Biochemist: Which surface of 5-hydroxyisourate hydrolase does this minibinder cover?

Structural biologist: Its two helices lie across a patch of strands and loops that includes the target's C-terminal tail. All structures and binding effects here are computed, not measured, and may be mistaken.

Biochemist: The target sequence is: MEYKKLSSFSLLCIASLMAFRLQVISAHLSKEMNSRPPLTTHVLDISSGVPAANMSVSLYQFTNGKWDLLKESITNTDGRCQDLTSRGSIPSGIYKLQFQTQQYFERRNTSSFFPFVEVVFNLNSQQEHYHVPLLLSPYGYSTYRGS

The binder starts as: SEDEEQERQIKVNIAAIQEAIERIEREPANGKKGKKDQRKRLKYLRDHKEELEEELREVQRRMQ

The two are predicted to dock like this:
């Protein structure tokens, strides 16, 4: 019976095509993972239960004893900044986000305690992504490292 | 450890969002527009609480 010879050849061809497809899928997934911005934030106005939209946010890097401004941005209608960093990697180092929280609360006719809020953190360029949100109330805030 | 501290901080933020949810649930909502706005705010907070809960589970998995 010769059908075993055809089956073996067919199985090798199928396995090769499956391995190639898995390699293509894996490469595509890796590219999409690498397209995430290195740094994101989200400002939640938890006292009001809304995104903190239209808030000025600035990114600085600490170099040689100084804070160097890298980017000025504004939170969108979802309370997020879409453009804090260029696409690609960001160098390891010490960074801060400065949130103009008093200006935000003033536009909402709300007294607040902090003239602005800063979150200072380390970035490691070997990490593909950092998320640094701000859960904000007029007289208190919290933050954490998200994903 | 880093994971243990991250777990603690995520729990603190989950609790803060939960307190806000409960507070907003107790607010009176004026009319149809007020009730719609309250539902939108609660959905926003609940969605973000779920996001934090997913992050917490991931951290806890790394610690196992």
């Amino acid at each position: 019976m010769e059908y075993k010879k055809l089956s073996s050849f067919s199985l090798l061809c199928i396995a090769s095509l499956m391995a190639f497809r898995l390699q293509v899928i894996s490469a595509h997934l890796s590219k999409e993972m690498n397209s995430r911005p290195p740094l994101t934030t989200h400002v939640l106005d938890i006292s009001s239960g809304v995104p903190a939209a239209n808030m000025s946010v600035s990114l600085y890097q600490f170099t040689n004893g100084k804070w160097d401004l890298l980017k000025e941005s504004i939170t969108n209608t979802d309370g997020r900044c879409q453009d804090l960093t260029s696409r690609g990697s960001i160098p390891s180092g010490i960074y801060k986000l400065q949130f103009q929280t008093q200006q935000y609360f003033e536009r909402r006719n709300t007294s607040s305690f902090f003239p602005f809020v800063e979150v200072v953190f380390n970035l490691n360029s070997q990490q593909e992504h950092y998320h640094v949100p701000l859960l904000l109330s007029p007289y208190g805030y919290s933050t954490y490292r998200g994903s | 450890s880093e994971d243990e501290e991250q777990e603690r901080q995520i729990k603190v933020n989950i609790a803060a969002i939960q307190e806000a949810i409960e507070r907003i649930e107790r607010e009176p909502a004026n009319g149809k527009k007020g009730k719609k706005d309250q539902r939108k705010r609660l959905k926003y907070l609940r969605d973000h609480k779920e996001e934090l809960e997913e992050e917490l589970r991931e951290v806890q998995r790394r610690m196992q």

What about the binder mutation Q9->R?

Structural biologist: Q9, on helix 1, only grazes the target's T143 and Y144. Predicted binding is about unchanged, so Q9 stays. Arginine just brushes Y144, suggesting a peripheral position.

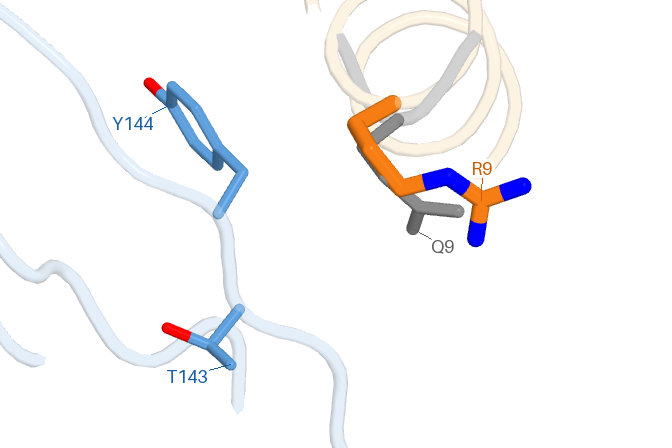
Q9->R beside the target's T143 and Y144, with the old side chain gray, the new one orange and target residues blue. In every panel, a dashed line is a polar contact in that particular model; the text follows the consensus of the predictions, so the two can differ.

Biochemist: And R41->N, on helix 2?

Structural biologist: R41 hydrogen-bonds to the backbone of the target's S48 and rests against G49 and V50. The mutation is expected to hurt badly. Asparagine keeps only G49, perhaps lacking the reach or charge, and binder residues Q6 and I10 lose contacts with the tail.

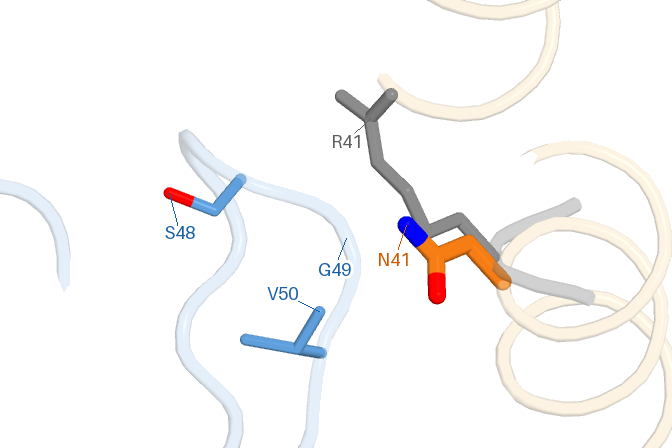
R41->N with the target's S48, G49 and V50.

Biochemist: What does Y44->D + H48->F do?

Structural biologist: Binder Y44 hydrogen-bonds to the target's H42 and covers L44 and G49 through P51; binder H48 also touches that leucine. The variant is far less likely to bind, by the model. Phenylalanine meets the target's H42, L44, P133 and L135, but aspartate retains only P51. Losing tyrosine's broad ring may be costly, though the mutations' effects cannot be separated.

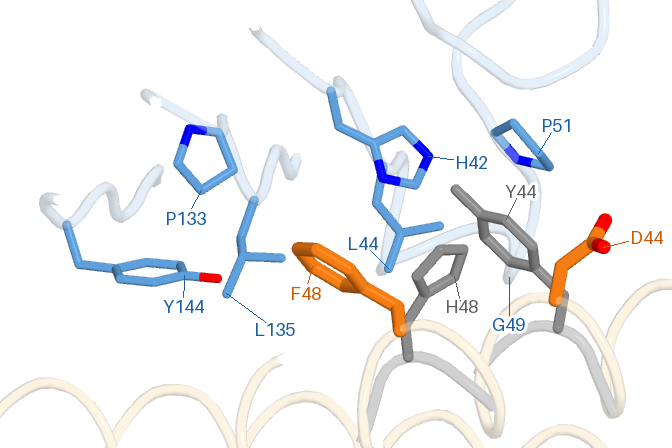
Y44->D + H48->F with the target's H42, L44, G49, P51, P133, L135 and Y144.

Biochemist: How about R41->L?

Structural biologist: This also replaces the arginine bonded to the target's S48, and it is predicted to bind much worse. No reliable placement emerges. Leucine's side chain cannot donate a hydrogen bond, which may contribute.

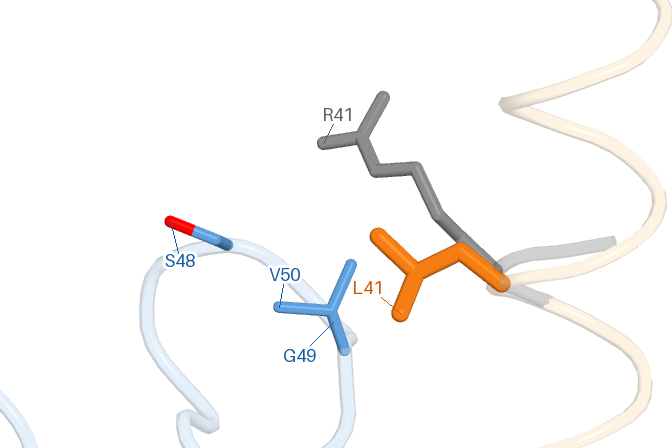
R41->L laid onto the working design's pose, with the target's S48, G49 and V50.

Biochemist: And A20->M?

Structural biologist: A20, on helix 1, sits against the target's I46. Methionine is expected to hurt greatly. The binder's position becomes uncertain; there may be room only for a small side chain.

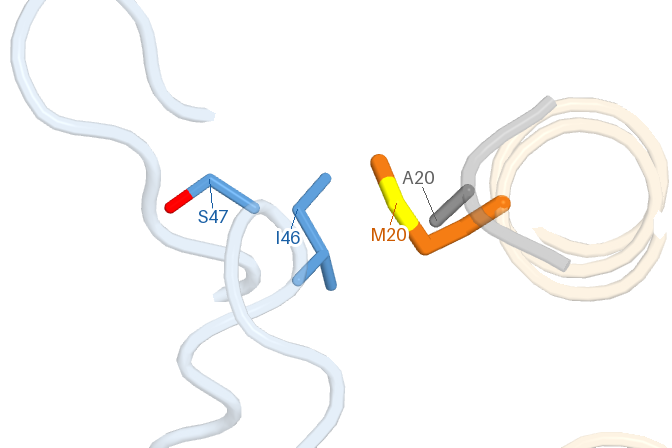
A20->M near the target's I46 and S47.

Biochemist: What happens with H48->K?

Structural biologist: The histidine leans on the target's L44. With lysine, the design is predicted to bind better and becomes the working design. K48 touches both H42 and L44 on the target, despite the like charge of nearby R80, and binder E55 gains a hydrogen bond to the target's Y144. A flexible chain with a polar tip may fit this mixed surface well.

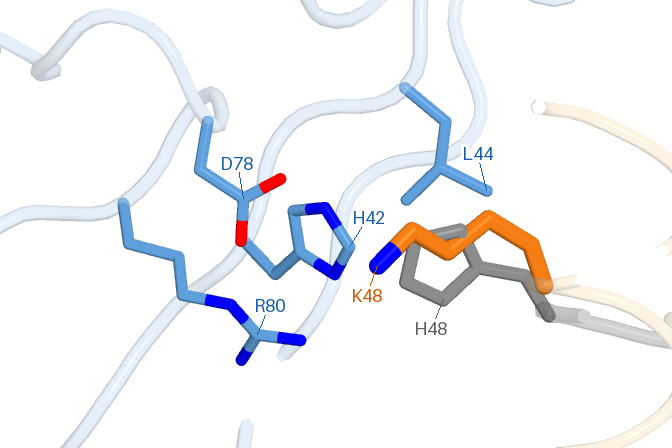
H48->K with the target's H42, L44, D78 and R80.

Biochemist: Then Y44->H?

Structural biologist: The tyrosine bonds to the target's H42 and spans G49, V50 and P51. Histidine makes the design less likely to bind, by the model. It reaches only P51, so the smaller ring probably covers too little.

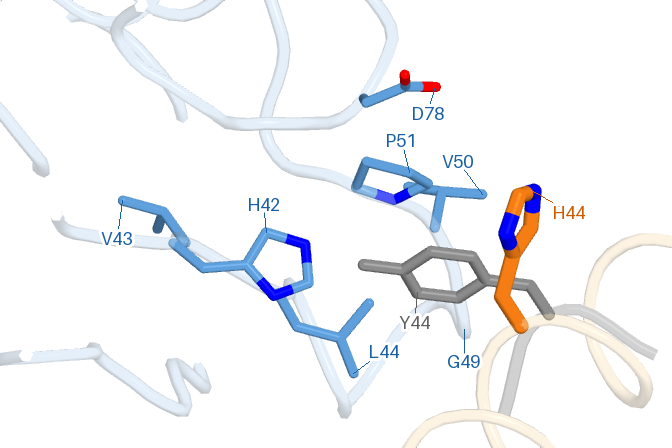
Y44->H with the target's H42 to L44, G49 to P51, and D78.

Biochemist: What about L45->A?

Structural biologist: L45, on helix 2, nestles against the target's I46 and G49. Predicted binding is much worse. The complex has no dependable arrangement, plausibly because alanine leaves a hydrophobic gap.

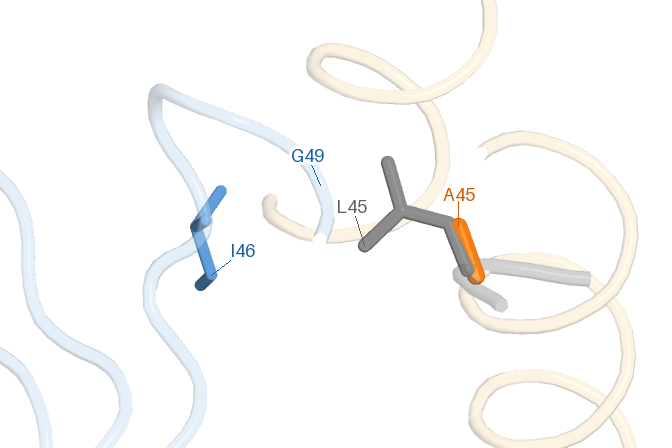
L45->A near the target's I46 and G49.

Biochemist: And L52->V?

Structural biologist: L52, further along helix 2, contacts the target's Y144. This mutation is expected to help, and it joins K48 in the working design. Valine still meets Y144, while binder I17 gains the target's L44 and I46, although binder E2 loses its salt bridge to R145. The shorter side chain may let the helices settle differently.

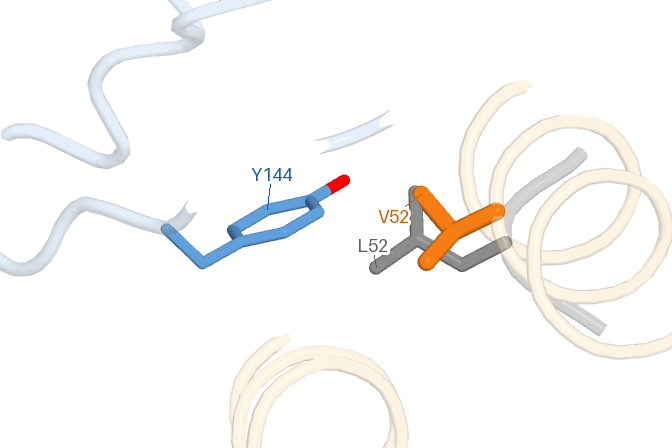
L52->V beside the target's Y144.

Biochemist: How does E51->D fare?

Structural biologist: E51, on helix 2, forms a salt bridge with the target's R80. The model sees little difference in binding, and glutamate stays. The shorter aspartate makes no lasting target contact, so that bridge seems dispensable.

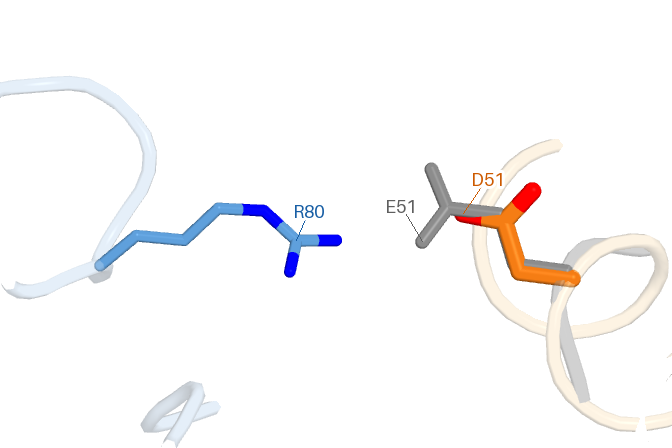
E51->D near the target's R80.

Biochemist: And R41->Q?

Structural biologist: Arginine here bonds to the target's S48 backbone and touches G49. The glutamine version is predicted to bind worse. It keeps both interactions, so contacts don't explain the drop. Arginine's charge or length may matter, since asparagine and leucine lack those too.

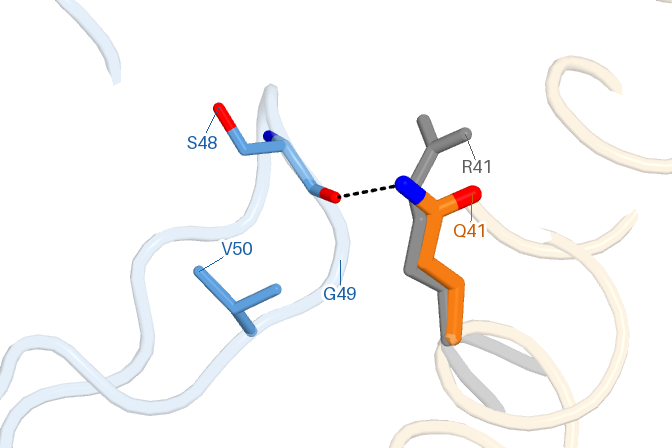
R41->Q with the target's S48, G49 and V50.

Biochemist: What of Y44->R + E58->K?

Structural biologist: Y44 lies over the target's G49 through P51, and E58, late in helix 2, hydrogen-bonds to the target's S147. Together the mutations are expected to hurt severely. Lysine keeps the S147 bond, while arginine holds only P51. Lost coverage is a plausible cause, but the charge reversal could contribute.

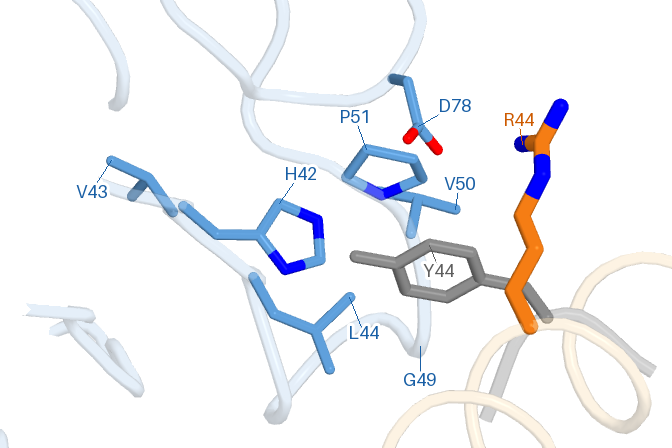
Y44->R from this pair, with the target's H42 to L44, G49 to P51, and D78.

Biochemist: And Q6->N + Y44->L?

Structural biologist: Q6, on helix 1, hydrogen-bonds to the backbone of the target's R145 and G146, while Y44 covers G49 through P51. By the model, this variant is much less likely to bind. Asparagine scarcely reaches R145; leucine touches the target's L44, V50 and P51 but misses G49, like the other tyrosine replacements. Either mutation could be responsible.

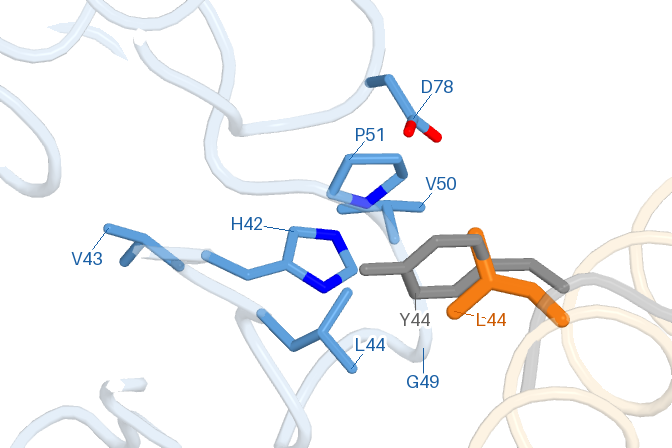
Y44->L from this pair, with the target's H42 to L44, G49 to P51, and D78.

Biochemist: What does I17->M do?

Structural biologist: I17, on helix 1, fits against the target's hydrophobic L44, I46 and L135. Methionine is expected to hurt. It retains only L135, suggesting that a branched shape suits this spot.

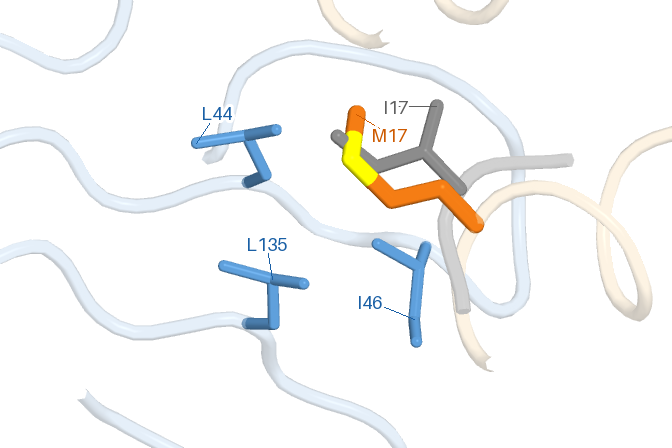
I17->M with the target's L44, I46 and L135.

Biochemist: How about N13->D?

Structural biologist: N13, also on helix 1, hydrogen-bonds to the target's S142 and touches L135 and Y144. Aspartate is predicted to bind far worse. Those contacts survive, though binder I17 and K48 lose touch with the target's L44. Partly burying a negative charge beside hydrophobic residues may be the cost.

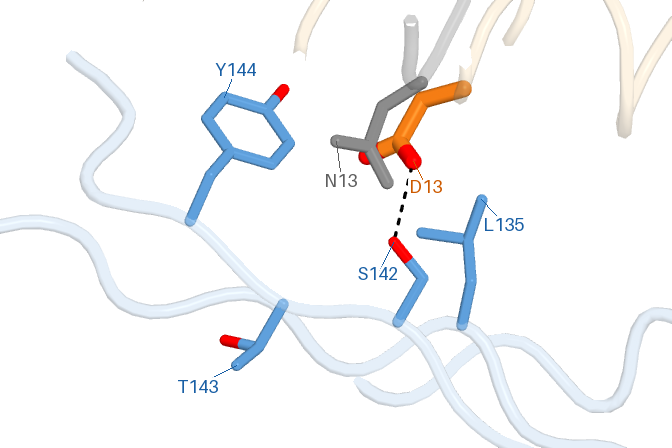
N13->D with the target's L135, S142, T143 and Y144.

Biochemist: And R23->K + K48->Q?

Structural biologist: R23, on helix 1, hydrogen-bonds to the backbone of the target's I46 and S47. K48 touches the target's L44 and forms a salt bridge with D78, close to positively charged R80. The pair is more likely to bind, by the model, and both enter the working design. K23 has no stable target contact, while Q48 keeps L44 and hydrogen-bonds to the target's H42. That bond and reduced repulsion from R80 may outweigh the losses, but neither mutation can be credited alone.

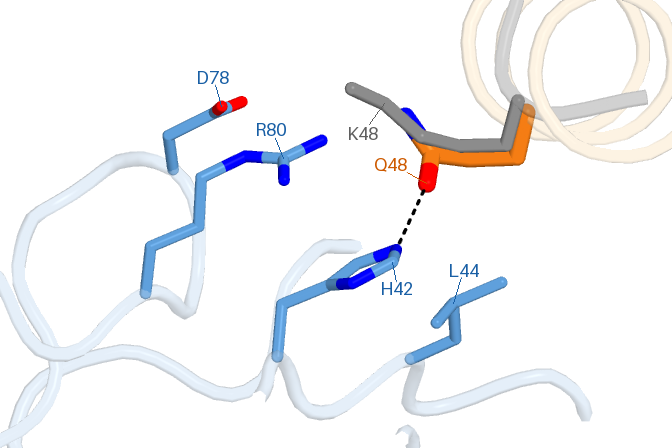
K48->Q from this pair, with the target's H42, L44, D78 and R80.

Biochemist: What about Q6->S?

Structural biologist: Q6 bonds to the target's backbone at R145 and G146. Serine is expected to make little difference, so glutamine remains. S6 hardly touches R145, but binder E2 regains its salt bridge there, perhaps compensating.

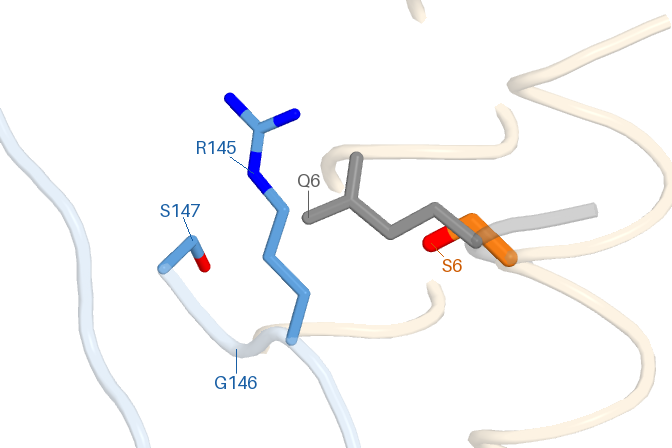
Q6->S with the target's R145, G146 and S147.

Biochemist: Which design comes out best overall?

Structural biologist: The one carrying R23->K + H48->Q + L52->V. It is predicted to bind far better than the start, with a confidently modelled interface. Its sequence is: SEDEEQERQIKVNIAAIQEAIEKIEREPANGKKGKKDQRKRLKYLRDQKEEVEEELREVQRRMQ

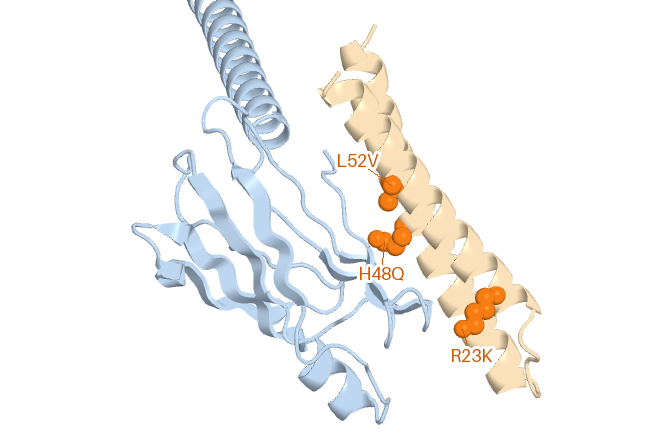
The final complex, with the target pale blue, the binder pale orange and side chains that differ from the start as orange spheres.

Biochemist: So what does this target want from a binder?

Structural biologist: On helix 1, the predictions favor neutral N13 at the target's S142, branched I17 against L135 and small A20 against I46. On helix 2, they favor R41 at the target's S48 backbone, Y44 across G49 through P51, and L45 against I46 and G49. They also favor valine over leucine at binder position 52, and a flexible polar residue at 48, with glutamine seen only alongside K23. Binder positions 6, 9 and 51 appear more tolerant.

The predictions argue against negative charge at 13, methionine at 17 or 20, trimming L45, and replacing R41 or Y44. Keeping the same contacts is not enough on its own, since side-chain charge and shape also appear to matter.